User: How can a binder cover a helical surface where oily side chains lie among amides and charges, which are costly to strip of water? My target is a peptidylprolyl isomerase from Acinetobacter, and I start from a 94-residue minibinder.

Target: MSEDSNQHALNLEDTLIGNINIQNAVNLSLVKFLVQKGIIDLGEFQEFMKDQEFLIRKQLNPEVTEVFSKQLSEAFQYAALNLPDED

Starting binder: SSKERRDIFITGLIIQLEINKKIEEYLLEKVIEKVERDGKETEEDKEIIDLLKGWIEYTKKMIKALEEIRDNGSEIAIKELAKLASNPLFLLNN

Backbone model:
């Protein structure tokens, strides 16, 4: 009971990362749903995401891009590559 | 330099949130266009539109708080960010 106020128990960074990942997963589920309904064209969405990645990488300095290169790639690959392949 | 590493980490979170917001804005635009084409809004369309609007607003608040923390060391922004993180992705009605 007296141990619950330390940084390990209330790690804001881990909570934020988790929330951001959940948001992304729900957004991608909505993309899949809307592609299935014909509201969104998958190829058009993929081009939009590639454009956003290009713009973001262009705006970042090289040190920031290097540090987050894996996270950037995963965010855009997951959006672009997992549709419409369900389990 | 631990400050520089923290500022880079915060910038990475902002970038991820910007990506999420851009997807949400894209989806919102497409659903609104569908509703306009159809001439009617289904309950499902309304639920998706309301969800996306709430998430865009939530994401904007997260980005603003992170920017204030990184740039100004704002203690108010830290408390706001903690409050936002404690209410994960439920639509905040205000």
């Amino acid at each position: 009971m007296s141990e619950d106020s330390n940084q390990h128990a209330l790690n804001l960074e881990d909570t934020l990362i988790g929330n951001i990942n959940i948001q992304n997963a729900v957004n991608l589920s909505l993309v899949k749903f809307l592609v299935q309904k014909g509201i969104i064209d998958l190829g058009e969405f993929q081009e939009f995401m590639k454009d956003q990645e290009f713009l973001i990488r262009k705006q970042l300095n090289p040190e920031v891009t290097e540090v987050f290169s894996k996270q950037l790639s995963e965010a855009f690959q997951y959006a672009a590559l997992n549709l419409p392949d369900e389990d | 330099s631990s400050k520089e590493r923290r500022d880079i980490f915060i910038t990475g979170l902002i970038i991820q949130l910007e990506i999420n917001k851009k997807i949400e804005e894209y989806l919102l635009e497409k659903v609104i266009e569908k509703v306009e084409r159809d001439g009617k809004e289904t309950e499902e369309d309304k639920e998706i539109i309301d969800l996306l609007k709430g998430w865009i607003e939530y994401t904007k608040k997260m980005i603003k708080a992170l920017e204030e923390i990184r740039d100004n060391g704002s203690e108010i922004a830290i408390k706001e960010l903690a409050k936002l993180a404690s209410n994960p992705l439920f639509l905040l009605n205000n």

Reply: It has to fit the nonpolar patches while finding partners for any polar groups it buries. All structures and outcomes here are computed: plausible predictions, unconfirmed by measurement. Each candidate is made from, and compared with, the best design so far, the reference.

User: What about F9Y+L13F+E75I? In binder helix 1, Phe9 touches target Glu13 and Ile17, and Leu13 touches target Ile20. Binder Glu75 has no steady partner.

Reply: Affinity is expected to stay about level. Binder Tyr9 hydrogen-bonds to target Glu13, and binder Phe13 spreads over target Leu16, Ile17 and Ile20. Packing lost further along the helix may offset this.

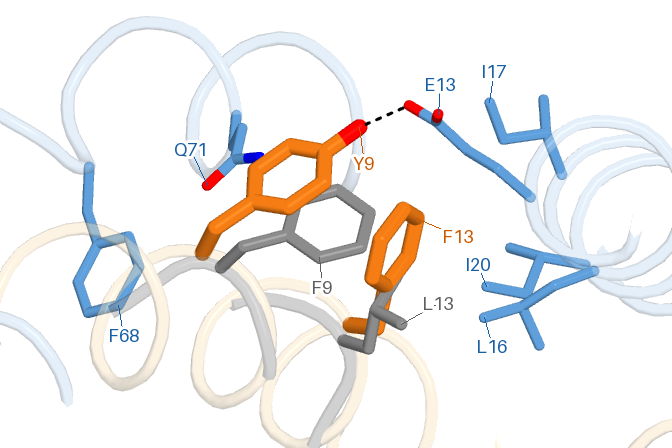
L13F+F9Y near target Glu13, Leu16, Ile17 and Ile20, with old side chains gray, new ones orange and target residues blue. These views use one predicted model apiece and draw its polar contacts as dashes; some don't hold up in repeat predictions, and the text doesn't count them.

User: And L13T+E44R+L89I? Besides the Ile20 contact, this alters binder Glu44, which meets target Phe33 and Lys37, and binder Leu89, on target Gln23.

Reply: Little change is predicted. All three positions loosen their contacts and the Lys37 salt bridge disappears, so the contacts don't explain this tolerance.

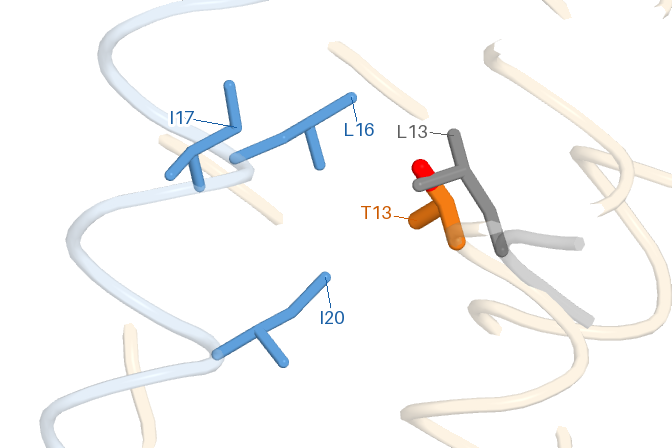
L13T beside target Leu16, Ile17 and Ile20.

User: E24Y+W55I+P88S? Binder Glu24 hydrogen-bonds to target Gln23 and Asn27, binder Trp55 covers those and Val26, and binder Pro88 grazes target Asn19.

Reply: Expected affinity is similar. Binder Tyr24 keeps both hydrogen bonds, while the smaller Ile55 only brushes target Val26.

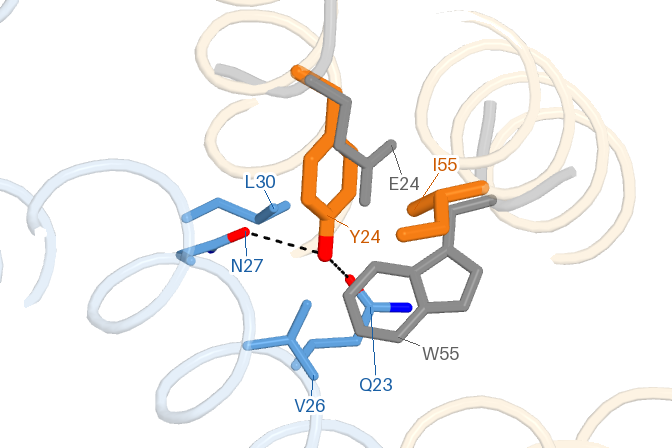
E24Y+W55I with target Gln23, Val26 and Asn27.

User: L13F+I15T+Q16L? Binder Leu13 rests on target Ile20 and binder Ile15 on target Leu60, while binder Gln16 hardly reaches target Ile20 and Gln71.

Reply: This candidate is expected to enhance affinity and becomes the reference. Binder Phe13 spans target Glu13, Leu16, Ile17, Ile20 and Phe68, and binder Thr15 retains the Leu60 contact. Binder Leu16 nestles among target Ile20, Phe68, Gln71 and Leu72. Leucine probably suits that oily patch better than an amide, though no substitution is isolated.

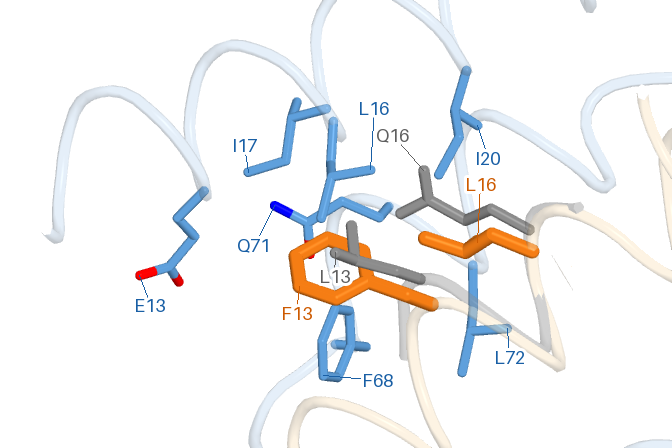
L13F+Q16L among target Ile17, Ile20, Phe68 and Leu72.

User: G12L+Y26L+W55Q? Binder Gly12 skims target Val64 and Phe68, binder Tyr26 lies against target Phe45 and Phe48, and binder Trp55 covers the target's Val26 region.

Reply: These are expected to reduce affinity. Binder Leu12 meets target Phe68, binder Leu26 keeps both aromatic partners, and binder Gln55 makes only glancing contact. Binder Ile8 and Phe9 lose target Val67, perhaps because bulk replacing glycine shifts the helix.

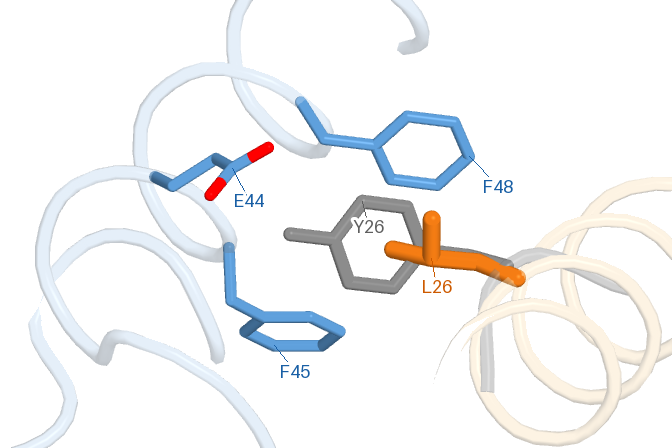
Y26L beside target Phe45 and Phe48.

User: E24R+Y58F+L91F? Binder Glu24 now only grazes target Gln23 and Asn27, binder Tyr58 hydrogen-bonds to target Asn19, and binder Leu91 lacks a steady partner.

Reply: Predicted affinity holds steady. Binder Arg24 bonds to target Gln23 and Asn27, possibly balancing the bond lost with the tyrosine hydroxyl. Binder Phe91 brushes target Val26.

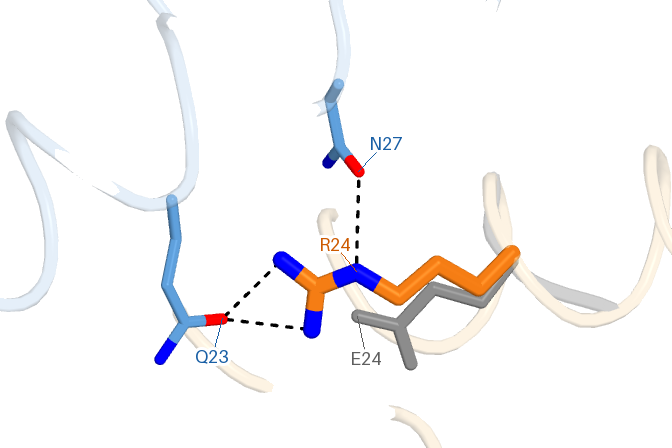
E24R with target Gln23 and Asn27.

User: F13A+I19F+P88S? Binder Phe13 bridges target Ile20 and Phe68, binder Ile19 contacts target Ile56, Ala75 and Phe76, and binder Pro88 skims target Asn19 and Ile22.

Reply: Reduced affinity is expected. Binder Ala13 keeps only target Phe68, while binder Phe19 trades target Ala75 for Met49 and Gln52. Losing the broad cover at position 13 is a plausible cause, but the other substitutions may contribute.

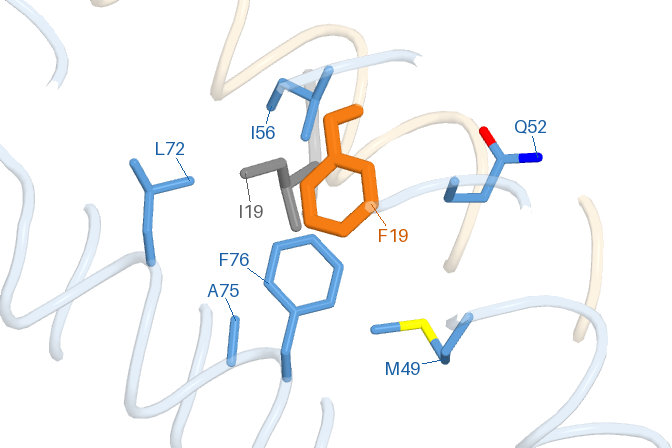
I19F among target Met49, Gln52, Ile56 and Phe76.

User: F9R+Y26F+L91F? Binder Phe9 touches target Glu13, Val67 and Phe68, binder Tyr26 has its two phenylalanine partners, and binder Leu91 has none.

Reply: The prediction is essentially unchanged. Binder Arg9 exchanges packing for a salt bridge with target Glu13. Binder Phe26 adds target Ile40 and Glu44, suggesting the hydroxyl is dispensable.

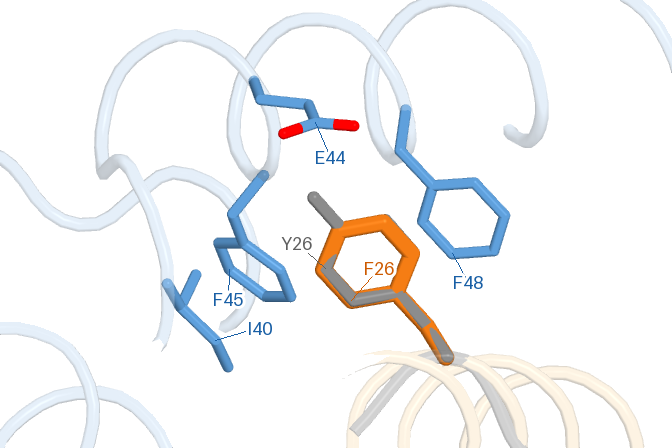
Y26F with target Ile40, Glu44, Phe45 and Phe48.

User: E4A+W55Q+L84Q? Binder Glu4 makes no lasting contact, binder Trp55 covers target Gln23, Val26 and Asn27, and binder Leu84 grazes target Asn19.

Reply: Affinity is expected to remain comparable. Both new glutamines touch the target only lightly. The tryptophan ring therefore seems unnecessary, which points toward G12L or Y26L in the earlier loss involving W55Q.

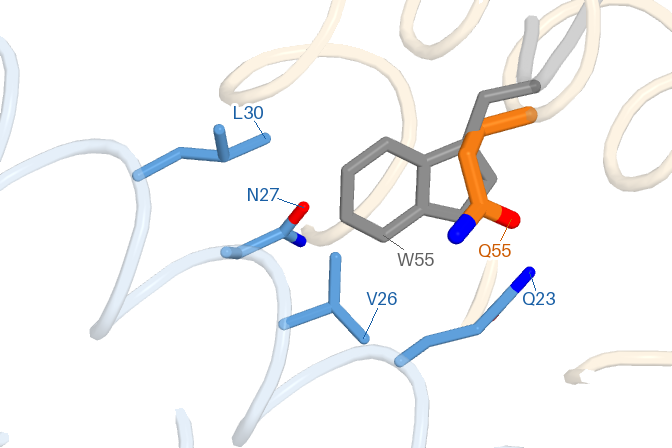
W55Q near target Gln23, Val26 and Asn27.

User: E4Y+L52Y+L91M? Of these binder residues, only Leu52 in helix 2 has a steady partner, target Leu30.

Reply: No real shift is predicted. Binder Tyr4 and Tyr52 hydrogen-bond to target Glu63 and Asn27, respectively. Such bonds may merely replace ones made with water.

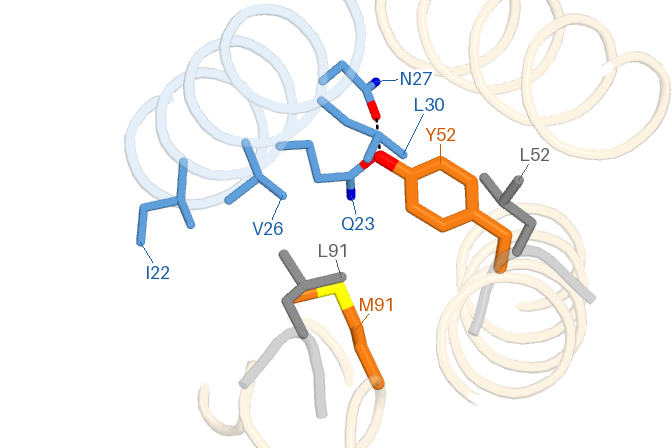
L52Y+L91M with target Val26, Asn27 and Leu30.

User: L16A+W55S+P88S? Binder Leu16 sits among target Ile20, Phe68, Gln71 and Leu72, with binder Trp55 over target Val26 and binder Pro88 near target Asn19.

Reply: This combination is expected to reduce affinity. Binder Ala16 reaches only target Ile20. The serines bond to target Gln23 and Asn19, but apparently cannot make up for the lost nonpolar packing.

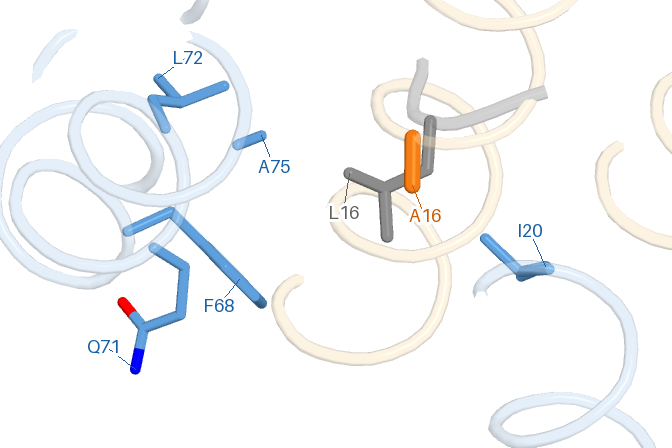
L16A among target Ile20, Phe68, Gln71 and Leu72.

User: G12I+N20S+E24V? Binder Gly12 skims target Val64 and Phe68, binder Asn20 bonds to target Asn24, and binder Glu24 grazes target Gln23 and Asn27.

Reply: Predicted affinity falls. Binder Ser20 bonds to target Gln23 and Asn27, while binder Val24 makes little contact. Binder Ile12 presses on target Val64 and Phe68, and binder Phe13 loses the latter, again suggesting crowding.

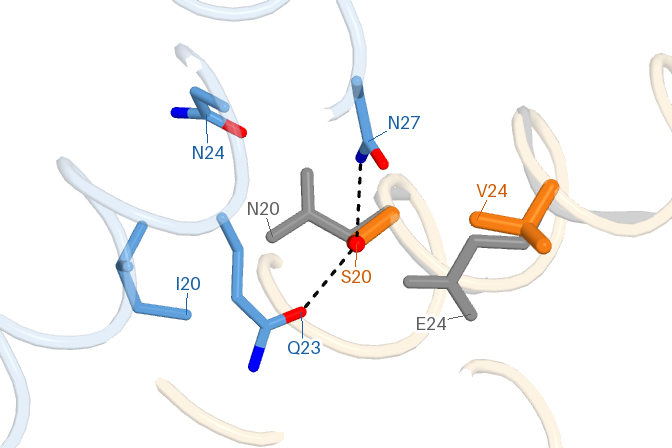
N20S+E24V near target Gln23, Asn24 and Asn27.

User: G12W+Y26F+A82M? Binder Gly12 lies near target Phe68, binder Tyr26 on target Phe45 and Phe48, and binder Ala82, in helix 3, near target Leu12.

Reply: They are expected to reduce affinity. Binder Trp12 contacts target Phe68 and Gln71, binder Met82 contacts target Leu12 and Thr15, and binder Phe13 again loses target Phe68. Y26F is tolerated in an earlier candidate, whereas every enlargement of Gly12 accompanies a loss, making that the likeliest cause.

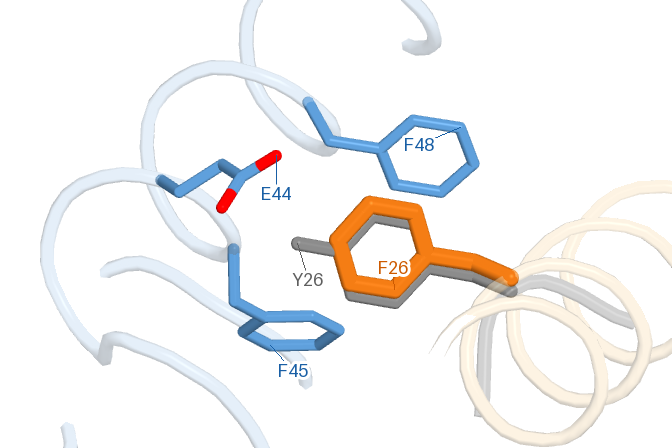
Y26F beside target Glu44, Phe45 and Phe48.

User: F9Y+N20P+W55K? Binder Phe9 touches target Glu13, Val67 and Phe68, binder Asn20 bonds to target Asn24, and binder Trp55 covers target Gln23, Val26 and Asn27.

Reply: Together they are expected to enhance affinity, giving a new reference. Binder Tyr9 keeps target Val67 and Phe68, and the backbone of binder Pro20 bonds to target Asn27. Binder Lys55 bonds to target Gln23 while lying along Val26 and Leu30. Its hydrocarbon stem and polar tip may suit that mixed surface. Proline usually strains a helix, and its own contribution is unclear.

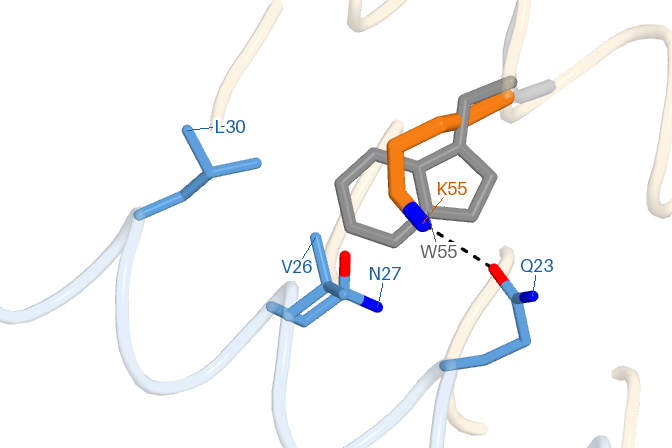
W55K with target Gln23, Val26 and Leu30.

User: Y9M+K34W+E44D? Binder Tyr9 meets target Val67 and Phe68, binder Lys34 meets target Ile39, and binder Glu44 meets target Phe33 and Lys37.

Reply: Expected affinity hardly moves. Binder Met9 contacts target Glu13 and Phe68, and binder Trp34 keeps target Ile39. The binder's shorter Asp44 loses the salt bridge, which again appears expendable.

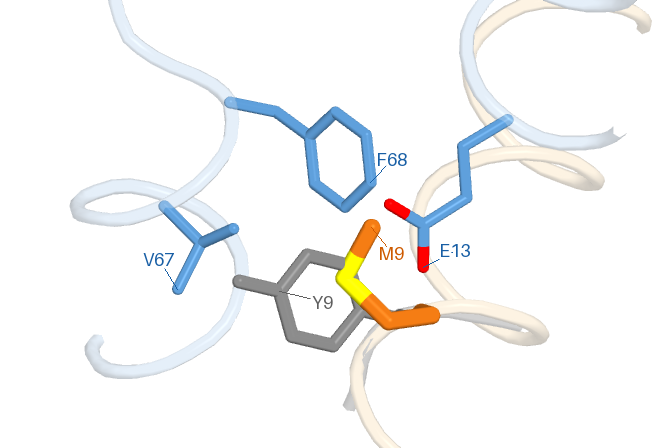
Y9M near target Glu13, Val67 and Phe68.

User: I8V+L17V+L52P? Binder Ile8 rests on target Glu63 and Val64, binder Leu17 on target Ile20, and binder Leu52 now just brushes target Leu30.

Reply: This candidate is expected to reduce affinity. Both valines keep their partners, but binder Glu24 loses target Asn27 and binder Glu44 loses target Phe33. The new proline may distort helix 2, though the contacts cannot establish that.

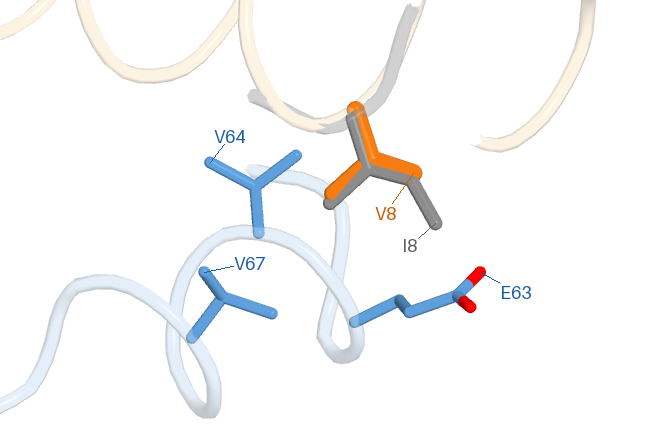
I8V beside target Glu63, Val64 and Val67.

User: Which design comes out best?

Reply: The one carrying L13F+I15T+Q16L and F9Y+N20P+W55K, which together are expected to enhance affinity greatly over the start.

Final binder: SSKERRDIYITGFITLLEIPKKIEEYLLEKVIEKVERDGKETEEDKEIIDLLKGKIEYTKKMIKALEEIRDNGSEIAIKELAKLASNPLFLLNN

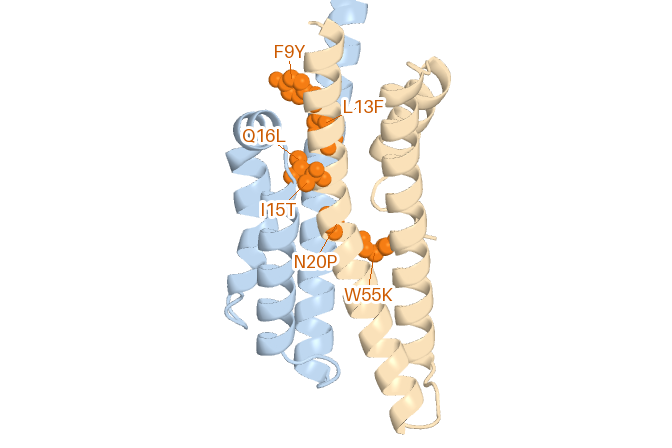
The final complex, with target pale blue, binder pale orange and substituted side chains as orange spheres.

User: What does this target want from a binder?

Reply: The predictions favor a nonpolar face on binder helix 1, with an aromatic ring at 13 and leucine at 16 spanning target Ile20 and Phe68. Binder Ile19, Ile23, Leu27 and an aromatic residue at 26 continue that face. Around target Asn19, Gln23 and Asn27, they favor packing combined with hydrogen bonds, as binder Glu24, Lys55 and Tyr58 provide alongside the Pro20 backbone. Binder positions 9 and 44 tolerate varied chemistry.

The predictions disfavor bulk at binder Gly12, alanine at 13 or 16, and probably proline at 52, and extra hydrogen bonds do not reliably help. Because the substitutions come in groups, each of these preferences remains an inference.